# Designing a minibinder for a cytochrome c domain-containing protein

The site on this alphaproteobacterial cytochrome c domain-containing protein posed a problem of mixed chemistry. Its loops and helices presented greasy side chains alongside charged ones and exposed backbone, so a binder had to cover hydrophobic surface without leaving polar groups unpaired. All structures and binding outcomes here were computed, not measured.

Target sequence, possibly a single domain of the protein: MNHIILSVCTVLLFTTAASADDAFLGKQSLISLGGKLYDNHWLQSERMPPSKSYPGYPEEIDFSSSDTWRCVACHGWDYRGADGHLGQQASSALFASLRDSAGKPADEIAAVLKSGIHKEITDVLQPGQIDALSVFISVGQHDIGQVLSDGKATGSPERGKDIFEGACVSCHQEDGKAYIQGEPGDKPALGWVAVNRPAQALHKIRNGVPGADMLSLRFLPEARVIDLLAYLQTLDTEVEQ

Starting binder, 71 residues: GYVIDLVQVKVEQDGKEYKAYEFPAHRVLFIIDDKGENVYLYNALTKKYHKVTPSLLKLVIEEAKKELEEQ

Predicted structure:
Amino acid sequence: MNHIILSVCTVLLFTTAASADDAFLGKQSLISLGGKLYDNHWLQSERMPPSKSYPGYPEEIDFSSSDTWRCVACHGWDYRGADGHLGQQASSALFASLRDSAGKPADEIAAVLKSGIHKEITDVLQPGQIDALSVFISVGQHDIGQVLSDGKATGSPERGKDIFEGACVSCHQEDGKAYIQGEPGDKPALGWVAVNRPAQALHKIRNGVPGADMLSLRFLPEARVIDLLAYLQTLDTEVEQ
Amino acid sequence: GYVIDLVQVKVEQDGKEYKAYEFPAHRVLFIIDDKGENVYLYNALTKKYHKVTPSLLKLVIEEAKKELEEQ
């Protein structure tokens, strides 16, 4: 039987300040799960989505029929709905911004997720998953408008390289073109994603990926994750077979 | 925000003791092998290990120290 025996560190680095933030510490462990559920709660929950498109979902958006039932399909990787990237591609009453929900109490958000049009979408989720999604919407959203200047991440590519080598290279290799799962060439180079889909890249780096072993980097300050995004934008964007 | 609660701990597996850093708010541990050459990030929610570098752990520790000094 393996066991973990914990000895208290001889120096308690964070006792008083960490105690002031402890009301949200339990919620910190839920944010990455909430982000994976936002990405694809069907895949994260191992449940089958409907096979037909969500009623009235715009044909201009290049999602498969089943993918139109994901949170991201209506709210976007930038969480801006009609005010973000989705609204640039099509007009739809389904597209709503989540930006005004940032900072709201998680239980208020949970009530919305269990009502109205969301009830049919989220009824497969357990209460703990609703809580995780609610916490993500409240405190887990990135703000892509504060991250980019003219399409470029505002961080340090030099610091980002250290993080990429430390956390990413074992799976993606140095050129950012490898994936552990999938066929060679089936998935875009990380450089391409960082350049062309930076909000999506940032979301996945911060939360991990549903159905995969990609870790969440939320244990780093957001500024360091932005440094990583800046480095990824320097990688080659093309995949060769 | 970013939350720092990093605690230096010891862990045991198969009679061996390993130095580690626990991040309870994120439910992860950084476990250092007995030679100090490899670092593994253990996610307690998924029960999976991810090989990372010692330089990443050093960065994480440096960020924790900065937060403490700002208080």
């Amino acid at each position: 039987m393996n066991h973990i025996i914990l000895s208290v560190c001889t120096v308690l680095l964070f006792t008083t300040a960490a105690s002031a933030d402890d009301a949200f510490l339990g919620k910190q462990s839920l944010i990455s799960l909430g982000g994976k559920l936002y990405d694809n709660h069907w895949l994260q929950s191992e449940r089958m989505p409907p096979s037909k498109s969500y009623p009235g979902y715009p044909e201009e958006i290049d999602f498969s029929s089943s993918d139109t039932w994901r949170c991201v399909a209506c709210h976007g990787w930038d969480y801006r709905g009609a005010d973000g990237h989705l609204g640039q591609q099509a007009s739809s009453a389904l597209f709503a911004s989540l930006r005004d929900s940032a900072g709201k109490p998680a239980d208020e958000i949970a009530a919305v997720l269990k009502s109205g049009i969301h009830k049919e979408i989220t009824d497969v989720l357990q209460p703990g998953q609703i809580d995780a999604l609610s916490v993500f919407i409240s405190v887990g959203q990135h703000d892509i408008g504060q991250v980019l200047s003219d399409g470029k991440a505002t961080g340090s590519p030099e610091r980002g390289k250290d993080i990429f080598e430390g956390a990413c290279v074992s799976c993606h290799q140095e050129d950012g073109k490898a994936y552990i799962q999938g066929e060679p060439g089936d998935k875009p180079a990380l450089g391409w994603v960082a350049v062309n889909r930076p909000a999506q890249a940032l979301h996945k780096i911060r939360n991990g990926v549903p159905g995969a072993d990609m870790l969440s980097l939320r244990f780093l300050p957001e500024a360091r994750v932005i440094d990583l995004l800046a480095y990824l934008q320097t990688l080659d964007t093309e995949v060769e077979q | 925000g970013y939350v720092i609660d990093l605690v230096q701990v010891k862990v045991e597996q198969d009679g061996k003791e390993y130095k580690a850093y626990e991040f309870p708010a994120h439910r992860v541990l950084f476990i250092i092998d007995d030679k100090g050459e490899n670092v593994y990030l253990y996610n307690a929610l998924t029960k999976k290990y991810h090989k990372v570098t010692p330089s990443l752990l050093k960065l994480v520790i440096e960020e924790a120290k900065k937060e403490l000094e700002e208080q």

Each candidate carried mutations to the best binder so far, called the working design, and was compared with it.

## The sheet and the N-terminal loop

The first candidate was L6I+F23G+H50F. Binder Leu6 had packed on target Phe14, and Phe23 on target Phe219, while His50 lay against target Asp213 and Leu215 and hydrogen-bonded to the Asp213 backbone. Its predicted binding was judged far worse, and no reliable pose emerged. Glycine removed an aromatic ring and phenylalanine could not make histidine's hydrogen bond, so either might have contributed.

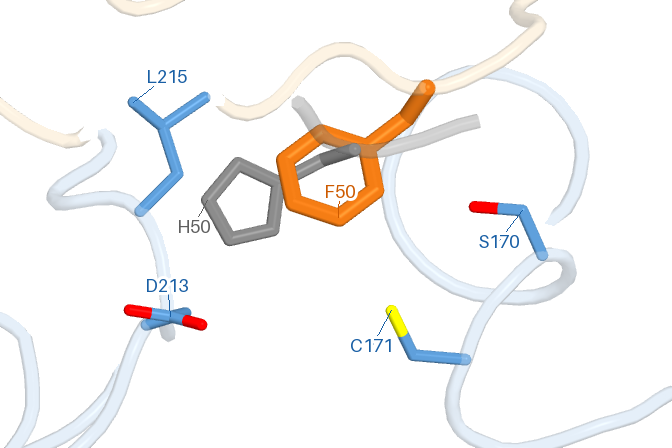
H50F near target Asp213 and Leu215, with the old side chain gray, the new one orange and target residues blue. The close-ups each come from a single predicted structure, whose polar contacts are dashed; some don't hold up in repeat predictions, and the text doesn't count them.

L6V+F30Y shortened the same leucine and added a hydroxyl to binder Phe30, which had rested on target Phe219 from strand 3. The pair left a much weaker predicted binder, with no dependable placement. Burying a hydroxyl against a hydrophobic ring may have been costly, although that change was not isolated.

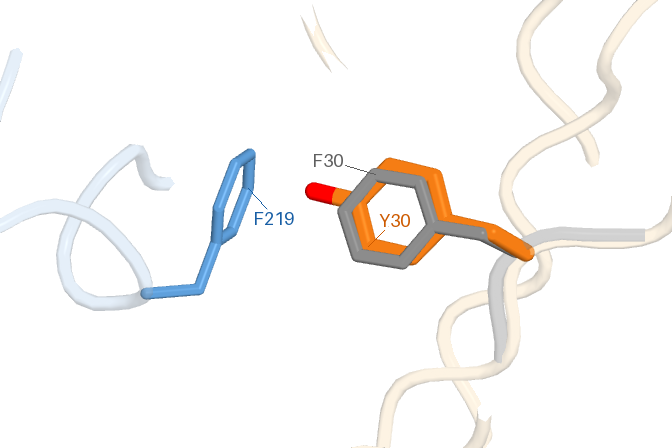
F30Y beside target Phe219, laid onto the earlier pose.

In Y2L+L45W+K51N, the main contact altered was binder Tyr2, which had hydrogen-bonded to the target Phe219 backbone and packed on Phe219, Leu220 and Pro221. Leu45 had only grazed target Ser29, and Lys51 target Gly166 and Ser170. The predicted outcome was a loss. The pose shifted, Leu2 moved to target Phe24 and Gln28, Trp45 met target Leu33, and Asn51 stayed marginal. These contacts apparently did not replace tyrosine's combination of packing and hydrogen bonding.

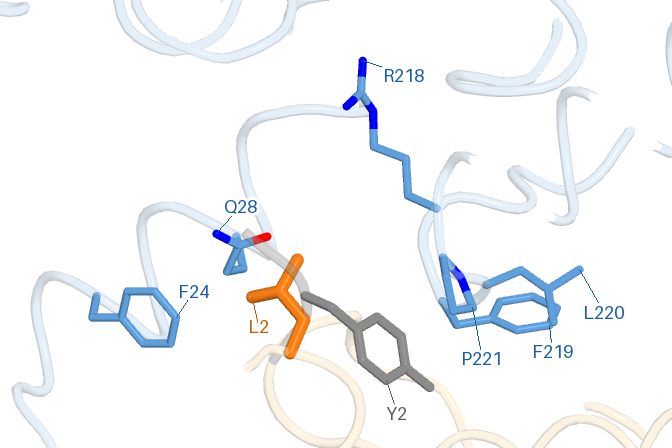
Y2L with target Phe24, Gln28, Phe219 and Pro221.

Q8H+E12I+F30L changed binder Gln8, which had brushed target Ser7, Glu12, which had hydrogen-bonded to target His3, and again Phe30. Introducing them sharply lowered predicted binding and left the pose uncertain. Both replacements of Phe30 had now accompanied large predicted losses, suggesting a need for an unmodified phenyl ring, but each came with other mutations.

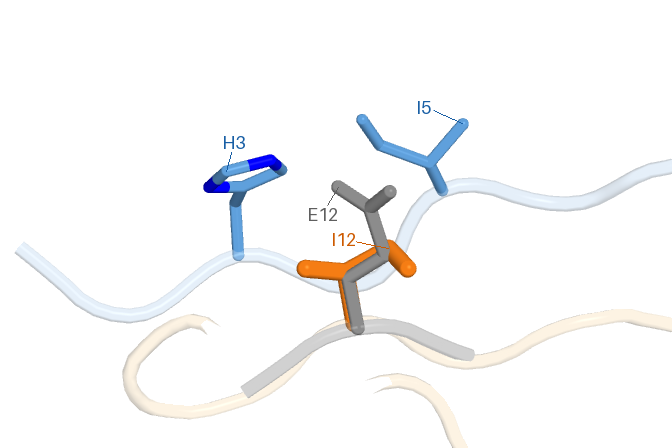
E12I near target His3 and Ile5, laid onto the earlier pose.

## The charged contacts and the N-terminal segment

E63R reversed a charge on the binder's helix, where Glu63 had packed on target Pro221 and Arg224 and formed a salt bridge with the latter. Predicted binding suffered badly, and the complex had no convincing arrangement. The likely cause was the exchange of attraction for repulsion, with binder Lys66 already holding a positive charge near that arginine.

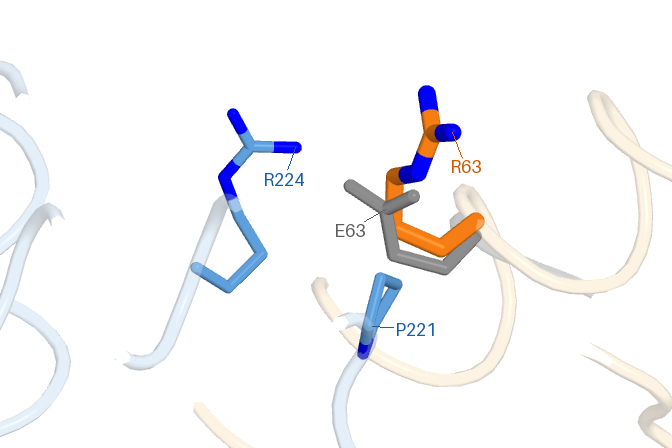
E63R facing target Pro221 and Arg224, laid onto the earlier pose.

I4G+L6V+H50T combined a change at binder Ile4, which had no steady contact, with smaller replacements for Leu6 at target Phe14 and His50 at target Asp213 and Leu215. Against the working design, its modelled binding was judged worse. Gly4 and Val6 made no lasting contact, and Thr50 kept only Leu215, probably being too short to reach Asp213. The binder also shifted, taking Tyr2 out of its packing on target Phe219.

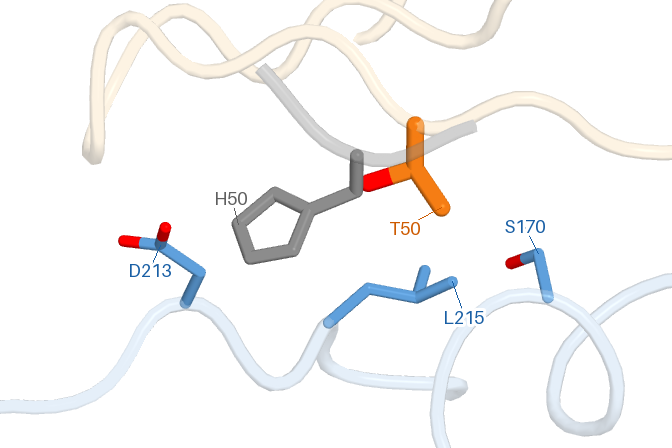
H50T beside target Ser170, Asp213 and Leu215.

Q8E+A44L altered two peripheral binder residues: Gln8, barely in reach of target Ser7, and Ala44, in a loop without steady contact. The mutations left a stronger predicted binder, which became the working design. Glu8 packed on target Phe14, while Leu44 stayed clear of the target. Elsewhere, binder His26 gained a hydrogen bond to the target Arg218 backbone, and Leu59 reached target Leu220. The benefit may have been indirect, and neither mutation could be credited alone.

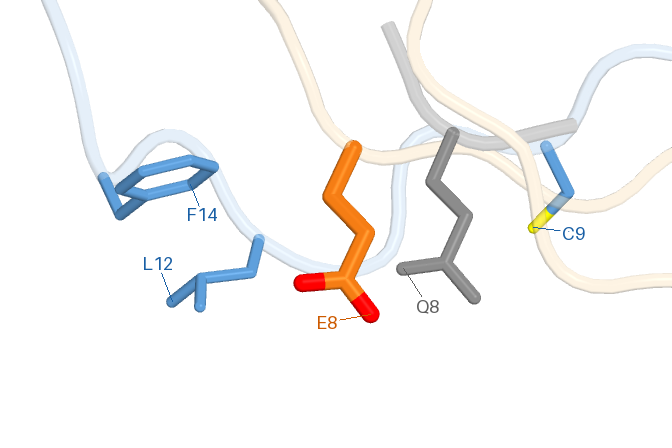
Q8E near target Cys9, Leu12 and Phe14.

Y2W+K48E+L68E enlarged binder Tyr2 at the target's Phe219 loop, reversed Lys48 in its salt bridge with target Asp213, and changed Leu68, by then without steady contact. The predicted outcome was a large loss. In a shifted pose, neither Trp2 nor Glu68 engaged the target, and Glu48 paired with target Lys36 instead. Repulsion from Asp213 and a poor fit for the larger ring were both plausible causes.

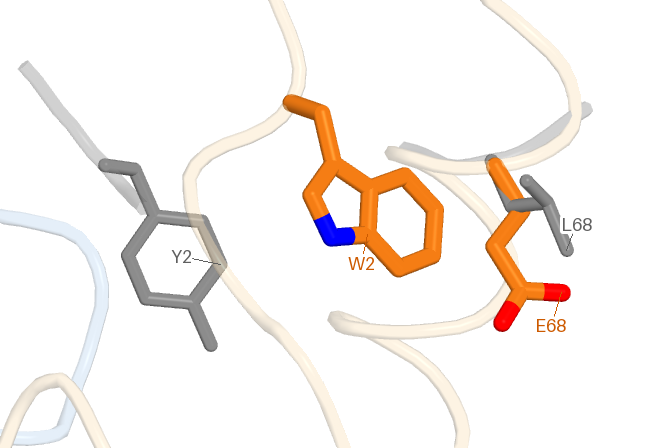
Y2W and L68E, with the old binder laid onto the new pose and no target residue close enough to draw.

E63I put a branched hydrophobic side chain in place of the binder glutamate that met target Pro221 and Arg224. Introducing it greatly lowered predicted binding, with no trustworthy pose. Since isoleucine brought no repulsion, the two single mutations here together suggested that the salt bridge itself mattered.

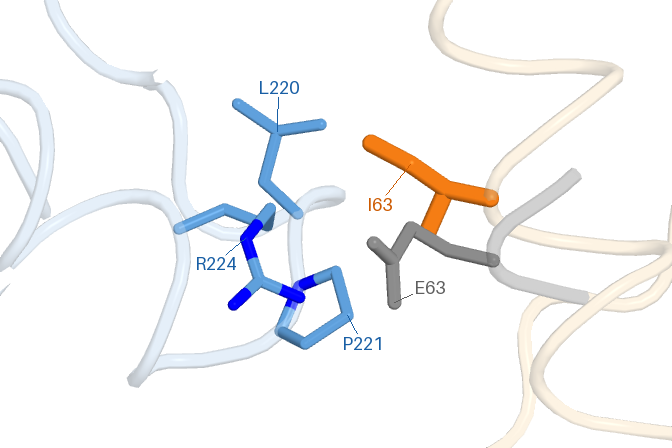
E63I near target Leu220, Pro221 and Arg224.

## The loop at Gln28 and the neighboring strands

H26N changed the binder loop residue that had packed on target Gln28, Arg218 and Phe219 and hydrogen-bonded to the Arg218 backbone. Predicted binding improved greatly, and this candidate became the working design. Asn26 kept that bond and the Gln28 and Phe219 packing, and its backbone bonded to target Ser29. As the pose shifted, binder Ala25 gained a backbone hydrogen bond with target Lys27, Ile4 reached target Phe219, and Leu41 reached target Leu215, although Phe23 left Phe219. The smaller amide probably let the loop seat better while preserving histidine's polar role.

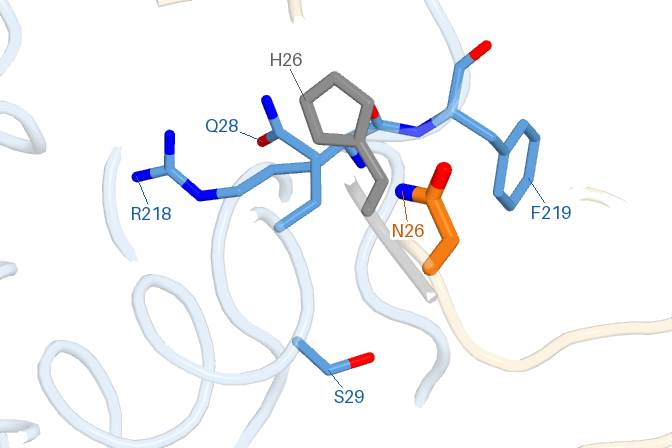
H26N among target Gln28, Ser29, Arg218 and Phe219.

V52P affected the binder loop leading into the helix, where Val52 had only skimmed target Gly166 and Ala167. The variant's predicted binding was judged far worse, and it had no credible placement. So light a contact did not explain the result. Proline restricts the backbone, and it may have disturbed neighboring Thr53, which in the starting design made a backbone hydrogen bond with target Gly166.

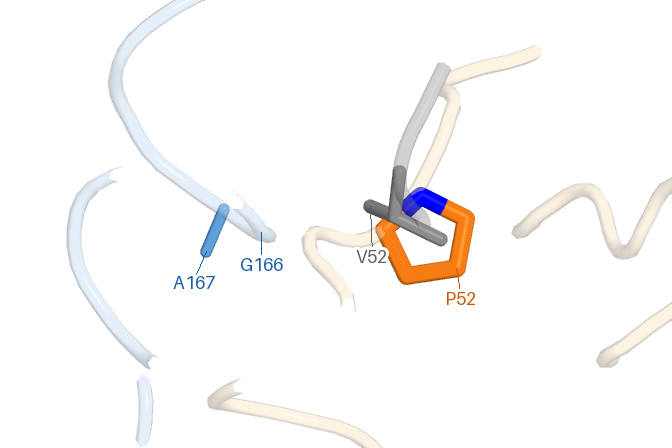
V52P beside target Gly166 and Ala167, laid onto the earlier pose.

N26Y+R27T+E63Y replaced the new asparagine, the glutamate paired with target Arg224, and binder Arg27, which had hydrogen-bonded to the target Phe24 backbone and packed on target Leu25 and Gly26. They left a far weaker predicted binder. In the altered pose, Tyr26 packed on target Arg218 and Phe219, Thr27 on Ser29, and Tyr63 on Leu220, Pro221 and Arg224. All three had lost their polar bonds, and binder Ala25 lost backbone bonds to target Lys27 and Gln28. Packing seemed a poor substitute.

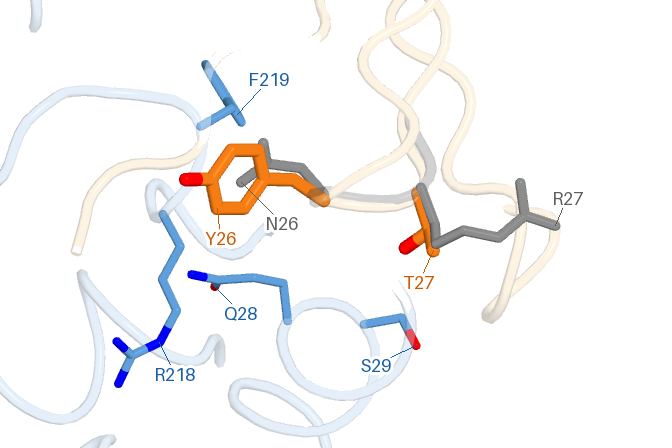
N26Y and R27T near target Gln28, Ser29, Arg218 and Phe219, with the old binder laid onto the new pose.

Q13V+V28I+H50Y changed two binder strand residues without steady contacts, Gln13 and Val28, along with His50, which now hydrogen-bonded to target Asp213 and packed on it and Leu215. The predicted outcome was a gain, and all three were carried forward. The pose shifted, Val13 grazed target Val8, and the longer Ile28 reached target Phe219. Tyr50 kept both packing partners and bonded to the Asp213 backbone. Unlike the phenylalanine and threonine tried earlier, it offered both a ring and a hydrogen-bond donor, though its share of the gain was unknown.

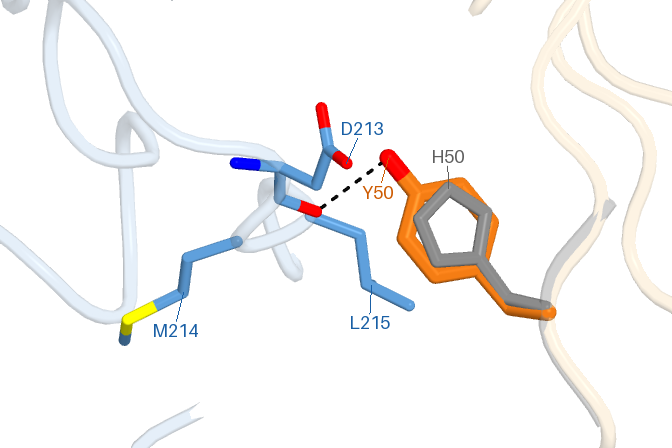
H50Y beside target Asp213, Met214 and Leu215, with the old binder laid onto the new pose.

## The helix face and the backbone around Lys27

K10N+A25L+L59E altered binder Lys10, which had no steady contact, Ala25, whose backbone bonded with target Lys27, Gln28 and Ser29, and Leu59, which packed on target Ile163, Leu220 and Arg224. Introducing them steeply lowered predicted binding. The binder moved, Asn10 brushed target Phe14, and Leu25 merely packed on Ser29, without the backbone bonds. Glu59 formed a salt bridge with Arg224, which apparently could not offset the lost bonds and hydrophobic packing.

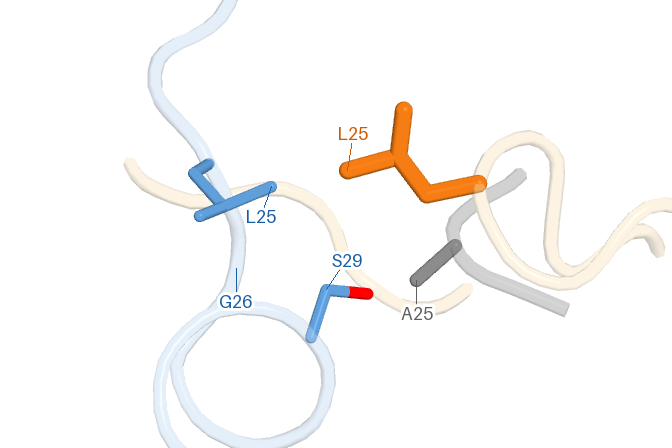
A25L near target Leu25, Gly26 and Ser29, with the old binder laid onto the new pose.

E22K+V52L+L59F reversed the charge of binder Glu22, which had no lasting contact, and enlarged Val52 beside target Gly166 and Leu59 against target Ile163 and Leu220. Predicted binding suffered heavily, and no reliable pose remained. Crowding at the helix face was possible, but the mutations could not be separated.

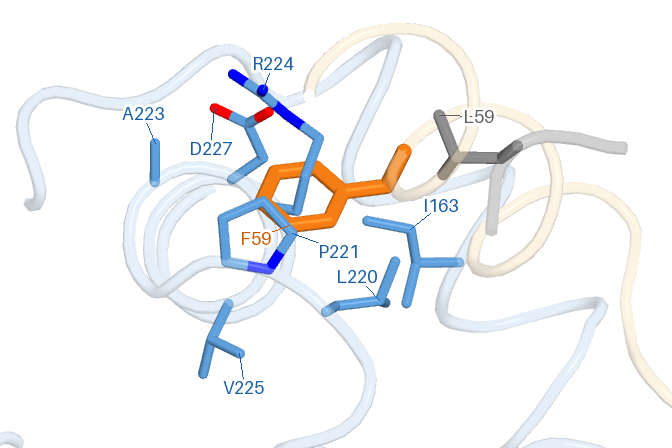
L59F among target Ile163, Leu220 and Arg224, laid onto the earlier pose.

A25E returned to the binder alanine that packed on target Gln28 and paired with the backbone from Lys27 to Ser29. Its predicted binding was judged about equivalent, and the working design was kept. Despite a shift in pose, Glu25 preserved the backbone bonds, packed on Lys27 and added a hydrogen bond to that residue's backbone. The position evidently had room for a longer side chain, provided the backbone pairing survived.

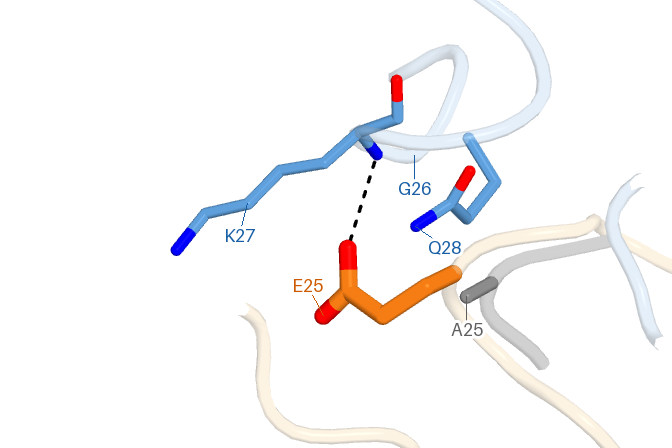
A25E beside target Gly26, Lys27 and Gln28.

D14N+R27D neutralized binder Asp14, which had grazed target Cys9, and replaced Arg27, which had bonded to the target Phe24 backbone and packed on Phe24 and Leu25. The pair left a weaker predicted binder. Asn14 barely reached target His3, Asp27 bonded to target Ser29 instead, and the shifted pose cost binder Ala25 its bond with target Lys27. Like threonine earlier, aspartate probably lacked the reach to hold Phe24.

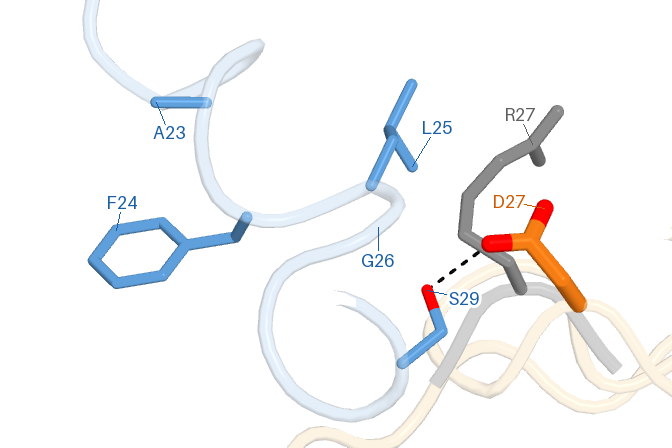
R27D near target Phe24, Leu25 and Ser29.

## What this target wants

The best design carried Q8E+Q13V+H26N+V28I+A44L+H50Y. It was predicted to bind far better than the starting binder, with a confidently modelled interface.

Final sequence: GYVIDLVEVKVEVDGKEYKAYEFPANRILFIIDDKGENVYLYNLLTKKYYKVTPSLLKLVIEEAKKELEEQ

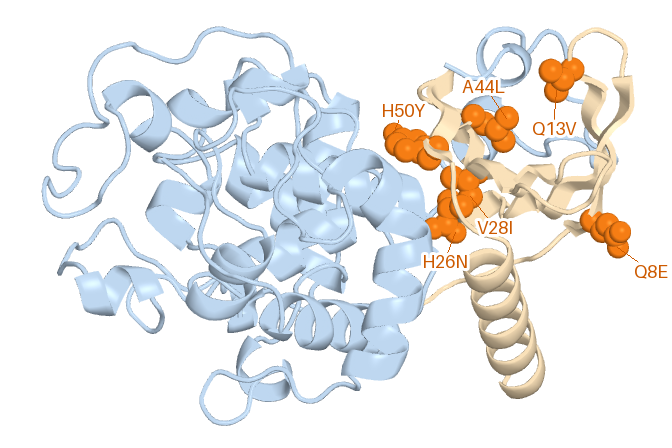
The final complex, with the target pale blue, the binder pale orange and side chains that differ from the start as orange spheres.

The predictions favored hydrophobic cover for target Phe219, Leu220 and Leu215, supplied by binder Tyr2, Ile28, Phe30, Leu41, Leu59 and Val60. Around it they favored long side chains able to hydrogen-bond to target backbone: Tyr2 to Phe219, Arg27 to Phe24 and Tyr50 to Asp213. Binder Lys48 complemented target Asp213. Evidence for these preferences came from combined mutations or from contacts alone.

Single mutations gave firmer guidance. The predictions favored a compact amide at binder position 26, glutamate at 63 opposite target Arg224, and no proline at 52. Position 25 accepted alanine or glutamate, both of which kept the backbone pairing with target Lys27 to Ser29. More tentatively, the predictions argued against altering Phe30, adding charge or bulk at 59, and trading established polar bonds for extra packing.